The site on this DUF211 domain-containing protein from Nitrososphaerota poses a problem of mixed chemistry. Its loops offer an isoleucine, two prolines and a histidine, with acidic and basic side chains close by, so a binder has to cover greasy surface without stranding polar groups. The binder here is a nanobody, numbered sequentially along its chain. The structures and binding effects that follow are plausible, but all are predicted, not measured.

Target: MSEDPSSLSRVVLDILKPHIPSLVEFCREISKVKGVKKVNGIVVEVDAETDSIKLTVEGRNIDFDELQSVVKRLGAAIHSVDEVLVEG

Starting nanobody: QVQLQESGGGLVQAGGSLRLSCAASGTSDSLGMAGWYRQAPGKEREFVATITSGGRTYYADSVKGRFTISRDNAKNTVYLQMNSLKPEDTAVYYCAVSDKELPNISYWGQGTQVTVSS

The two are predicted to dock like this:
Amino acid sequence: MSEDPSSLSRVVLDILKPHIPSLVEFCREISKVKGVKKVNGIVVEVDAETDSIKLTVEGRNIDFDELQSVVKRLGAAIHSVDEVLVEG
Amino acid sequence: QVQLQESGGGLVQAGGSLRLSCAASGTSDSLGMAGWYRQAPGKEREFVATITSGGRTYYADSVKGRFTISRDNAKNTVYLQMNSLKPEDTAVYYCAVSDKELPNISYWGQGTQVTVSS
Repeated sequence: MSEDPSSLSRVVLDILKPHIPSLVEFCREISKVKGVKKVNGIVVEVDAETDSIKLTVEGRNIDFDELQSVVKRLGAAIHSVDEVLVEG
Repeated sequence: QVQLQESGGGLVQAGGSLRLSCAASGTSDSLGMAGWYRQAPGKEREFVATITSGGRTYYADSVKGRFTISRDNAKNTVYLQMNSLKPEDTAVYYCAVSDKELPNISYWGQGTQVTVSS
């Protein structure tokens, strides 16, 4: 059995998102990232200026650079990368 | 139901200025956060600027120092002053606002074309 290349299959991000776009719109855009199959967004905290989102992104060979780019393009910021799963 | 009407777009020479306006109307009482987004041909929609209900502003790096977002809460209107325009600013500009009571709900305008010629 040949060794398959490792695959980024899950990432959990702490996102600081402005209230626009909405959480649904935000998650739909994230789902378009190469390799992404599932997106789960949980609002952890809402304040006057931002939403703190726990964003779980699952798939196969997720393009992390594209993921970062989309988050920035939507006006949000990655505060931290809280979980990474790589499968061999 | 909040309705947004953008105005102020058009054709301008590089180095010029435009002021976009976005008037909100409908059954909602007041605006939450407001912002401007743009979409150039063949590209995805991108963040330009946002302003909170309290007046705090945020800008994309590509426009910081050249664009200014402001709001007039009495008129439920949001503005984008665009100075030192560049051809790469050419895009359809969209206004968006969040619902003040349900900030996870957002409303979008139809967009206004801004074209910057060399």

In the starting model, the nanobody's Y37, A96 and W108 surround target I20. Framework residues 44 to 47 run alongside target R73, while CDR2 meets target E49. Each variant is built on the reference, the best design so far, and compared with it.

The first variant is Y58->G/S98->M, and its predicted binding is reduced. In CDR2, Y58 had hydrogen-bonded to target E49, which glycine's lack of a side chain rules out. In CDR3, S98 only grazed target H19 and I20. The variant has no reliable pose, so methionine's fit is unknown.

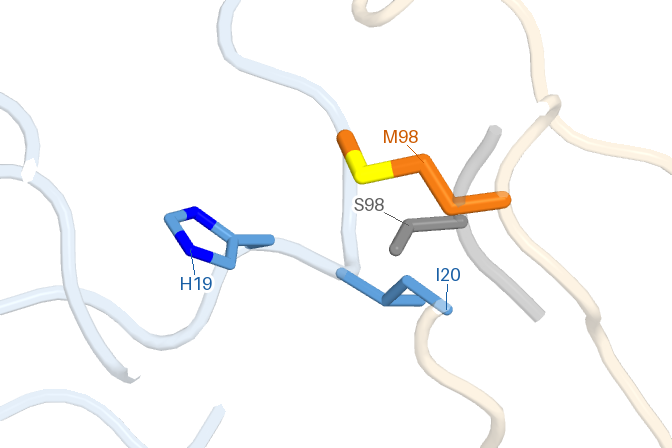
S98->M near target H19 and I20, with the old side chain gray, the new one orange and target residues blue. The close-ups each come from a single predicted structure, whose polar contacts are dashed; a bond that most other predictions lack is treated as absent in the text.

A96->D/S106->K, both in CDR3, is inferior by the score. A96 lay against target I20, and S106 hydrogen-bonded to target E25. No dependable pose emerges, but burying aspartate beside isoleucine could be costly, whatever lysine offers E25.

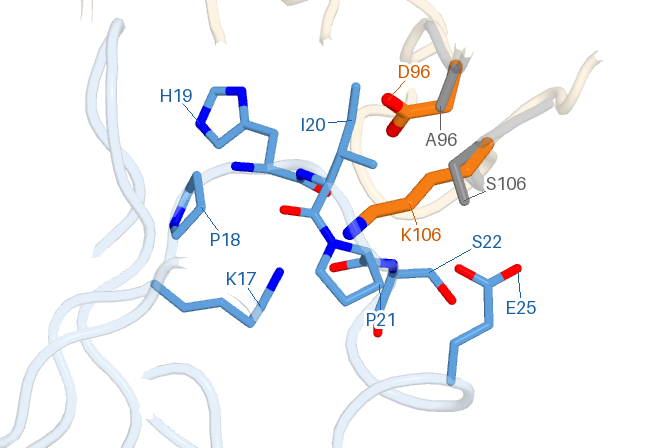
A96->D/S106->K laid onto the reference pose, near target I20 and E25.

With M33->S/I105->T, predicted affinity rises. In CDR1, methionine rested on target P18 and E49, whereas serine sits against H19. Framework Y37 gains a hydrogen bond to the backbone of target L74, and F47 packs against that leucine. Position 105 has no stable contact either way. The smaller residue at 33 may let the framework settle, though the two substitutions are not separated. This becomes the reference.

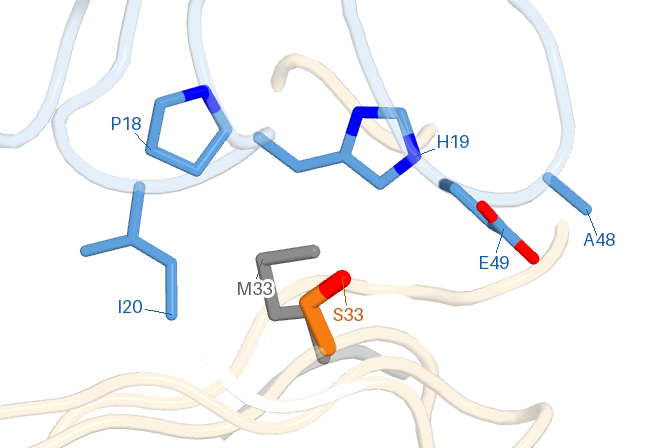
M33->S beside target P18, H19 and E49.

G35->A/S98->Q improves predicted binding by a large margin. Glycine in CDR1 hardly reached target I20, but alanine's methyl group packs against it. Glutamine likewise turns a glancing touch into packing on H19 and I20. Both plausibly fill space around this loop, outweighing W108's lost packing on target E25. Both are carried forward.

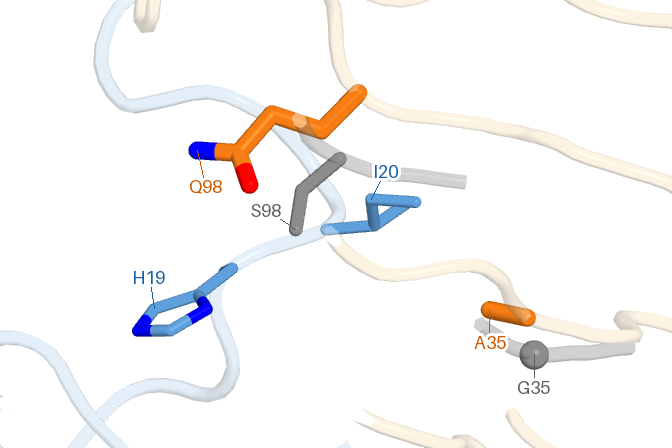
G35->A/S98->Q at target H19 and I20.

For A35->K/T52->W/R56->N/V97->E, predicted affinity falls sharply. The reference had A35 against target I20, V97 brushing it, and T52 and R56 against E49, with R56 forming a salt bridge. The variant cannot be placed with confidence. A long, charged lysine in alanine's spot is one suspect among four.

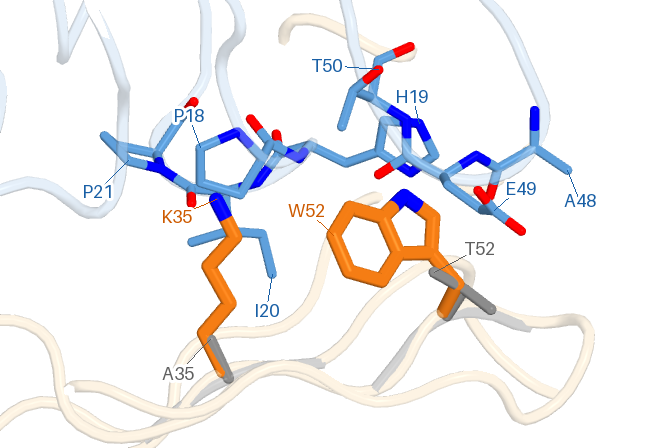
A35->K/T52->W laid onto the reference pose, near target I20 and E49.

P103->L/N104->D leaves predicted binding essentially unchanged. Neither residue at CDR3 position 103 keeps a contact. N104 skimmed target S22 and L23, while aspartate packs on both and hydrogen-bonds to the L23 backbone. It also lies near target D51, and repulsion may cancel the gain. The reference stays.

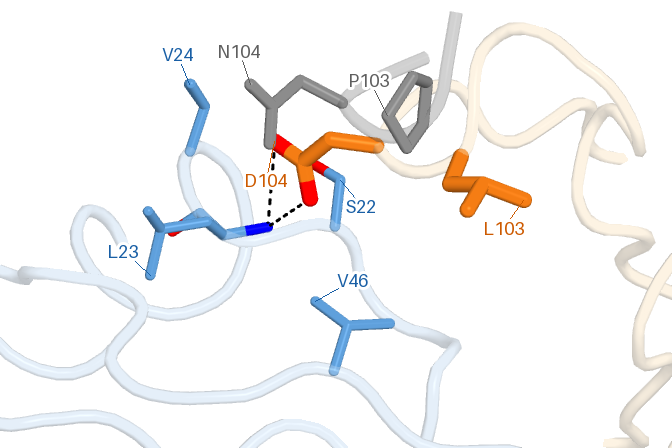
P103->L/N104->D near target S22, L23 and V24.

Q98->T/S106->T is far inferior by the score. Threonine at 98 keeps target I20 but loses H19, perhaps because it is too short. At 106, serine was by now only brushing I20, P21, S22 and E25, and threonine packs on I20. That added contact evidently does not rescue the pair.

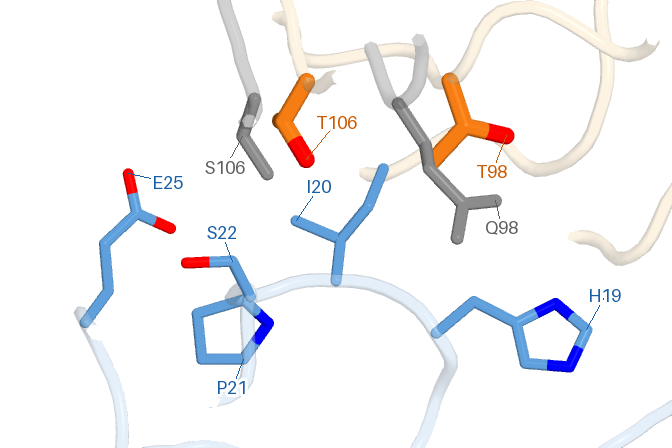
Q98->T/S106->T near target H19, I20 and E25.

Predicted binding is greatly reduced with A35->G/Y58->P. Glycine gives up the packing on target I20, and proline loses tyrosine's packing and hydrogen bond with E49. Nanobody Y37 now leans on target I20 and P21 but loses its bond to L74, suggesting a shifted fit.

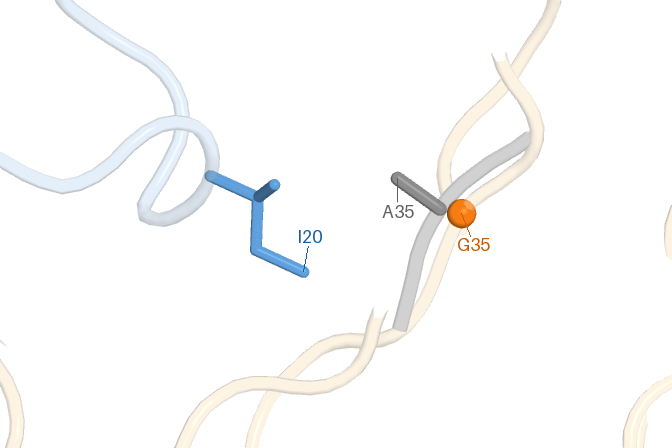
A35->G beside target I20.

Next comes R56->G/Y58->N/L102->Y/S106->N, which is superior by the score. CDR2 surrenders both the salt bridge and the tyrosine hydrogen bond to target E49, so neither is indispensable. Position 102 stays off the interface. Asparagine at 106 replaces serine's light touches with packing on target I20 and a hydrogen bond to E25, a natural partner for its amide. That is the likeliest gain, although it is not isolated. All four enter the reference.

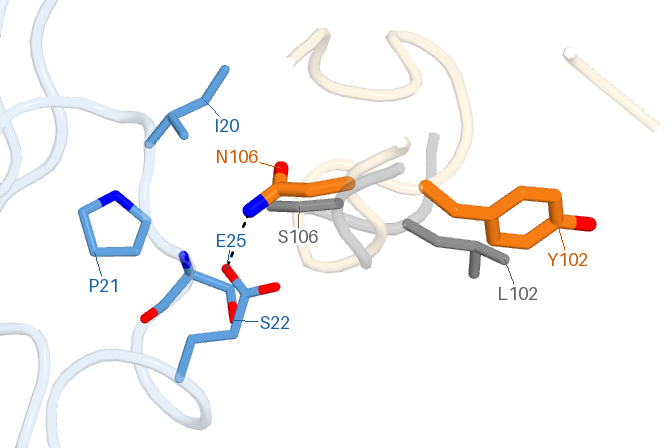
L102->Y/S106->N, with target I20, P21, S22 and E25.

With T50->S/V97->L, predicted affinity falls. CDR2 loses a faint contact with target P18, and leucine at 97 reaches I20 no better than valine did. These small contact changes do not explain the result.

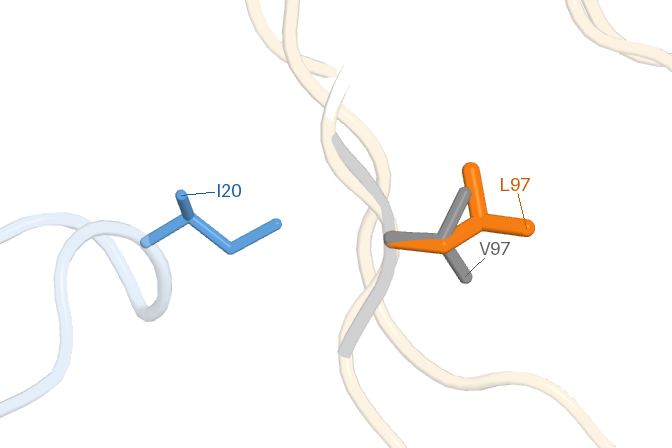
V97->L near target I20.

A35->P/N106->L reduces predicted binding severely. Both original residues packed on target I20, and the variant yields no trustworthy pose. Leucine cannot replace asparagine's hydrogen bond to E25, and proline may distort the strand that carries position 35.

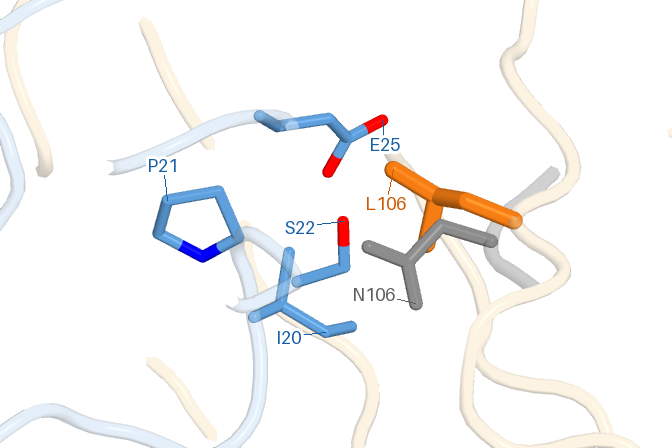
N106->L laid onto the reference pose, near target I20 and E25.

S28->L/S33->A/A35->G/N106->T proves much inferior by the score. Position 28 in CDR1 stays clear of the target. Alanine at 33 still touches target H19 but lacks the hydrogen bond that serine makes in the reference. Threonine at 106 retains I20 and E25, adding P21 and a bond to the S22 backbone. However, nanobody positions 35, 96 and 98 all stop packing on I20, with only T50 newly joining it, and Y37 loses its bond to L74. The looser enclosure of I20 may be the main cost.

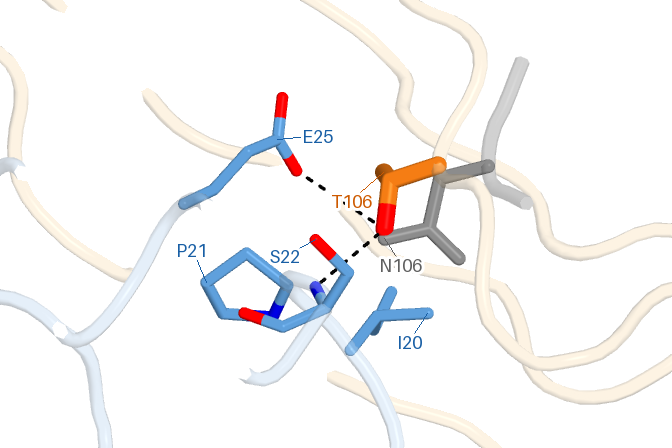
N106->T among target I20, P21, S22 and E25.

For A35->G/G56->R/Q98->S/N106->S, predicted affinity falls a long way. Arginine restores the salt bridge to target E49, and S106 hydrogen-bonds to E25 and the S22 backbone. Yet positions 35 and 106 no longer pack on I20, and S98 keeps I20 but loses H19. New contacts from Y37 to I20 and P103 to H19 apparently cannot compensate.

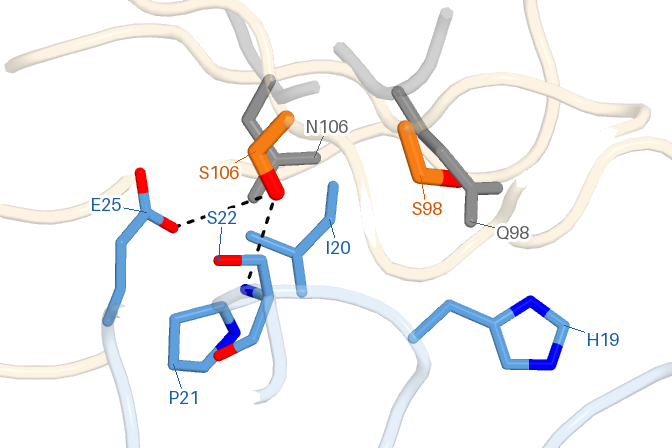
Q98->S/N106->S near target H19, I20, S22 and E25.

A35->G/N106->S is also far inferior by the score. Glycine scarcely touches target I20, and serine only grazes I20, S22 and E25, although Y37 again picks up I20. Reverting just these two positions is therefore enough for a large loss, with their individual shares unknown.

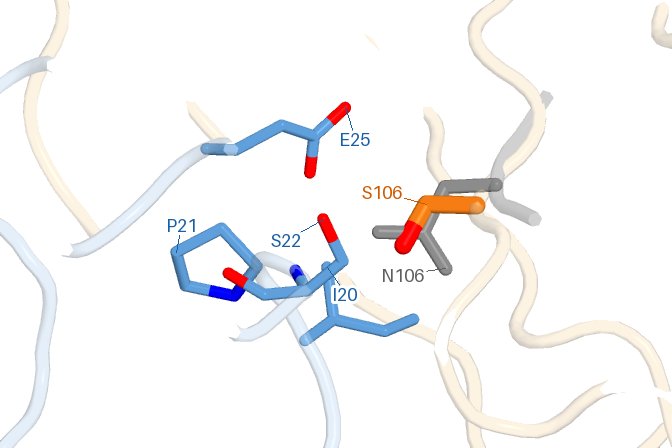
N106->S near target I20, S22 and E25.

With S33->W/N104->I, predicted binding is heavily reduced. Tryptophan keeps a hydrogen bond to target H19 and spreads across P18, I20, A48 and E49. Position 104, which had skimmed S22, gains a backbone hydrogen bond there and packs on V24. Meanwhile, nanobody T52 loses E49 and W108 loses I20. The bulkier residues may win their own contacts by displacing others.

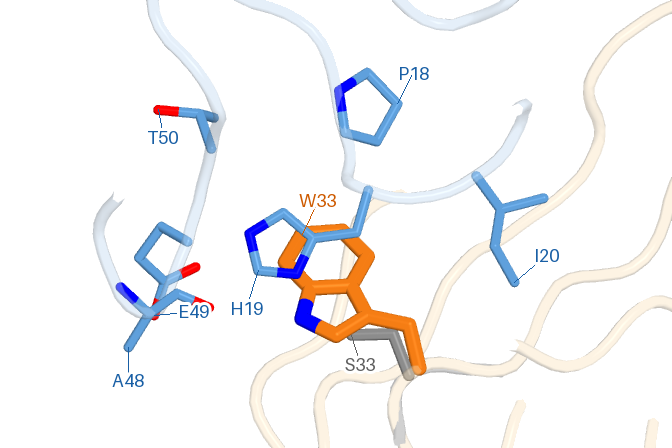
S33->W against target P18, H19, I20, A48 and E49.

S33->Y/A96->I makes predicted affinity fall steeply. Serine had bonded to target H19 and alanine had nestled against I20. With no convincing pose for the variant, crowding by the larger side chains remains an inference.

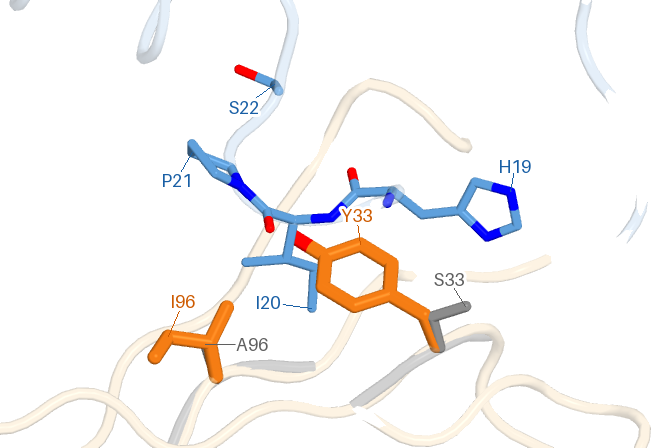
S33->Y/A96->I laid onto the reference pose, near target H19 and I20.

The best design is thus the reference carrying M33->S/G35->A/R56->G/Y58->N/S98->Q/L102->Y/I105->T/S106->N. It is far superior to the start by the score, and its interface is modelled with confidence.

Final nanobody: QVQLQESGGGLVQAGGSLRLSCAASGTSDSLGSAAWYRQAPGKEREFVATITSGGGTNYADSVKGRFTISRDNAKNTVYLQMNSLKPEDTAVYYCAVQDKEYPNTNYWGQGTQVTVSS

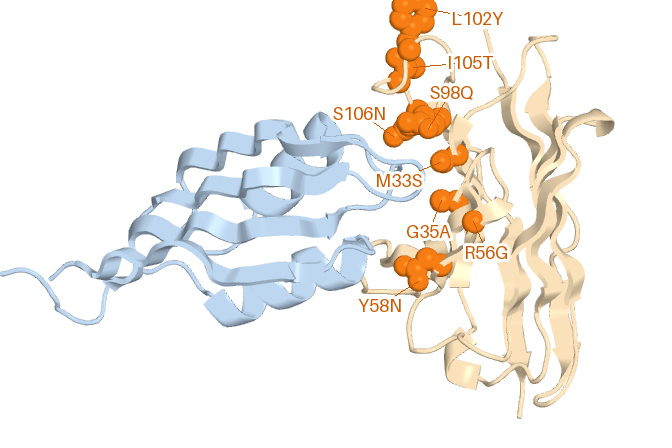
The final complex, with the target pale blue, the nanobody pale orange and side chains that differ from the start as orange spheres.

The predictions favor a close fit around target H19 and I20, though every variant changed several positions, leaving individual preferences inferred. Nanobody positions 35 and 96 suit alanine against I20, with framework W108 alongside. Position 33 suits a small hydrogen-bonding residue for H19. Amides serve at the edges, with Q98 spanning H19 and I20, and N106 touching I20 while bonding to E25. The framework carries the rest: Y37 bonds to the target backbone at I20 and L74, and residues 44 to 47 hold the stretch from R73 to G75. T52 still meets target E49, but a salt bridge there appears optional.

The models argue against glycine or proline at 35, charges at 35 or 96, bulk at 33 or 96, and shorter or purely hydrophobic replacements for the two amides. Extra contacts are a poor predicted bargain when they come with a looser grip on I20.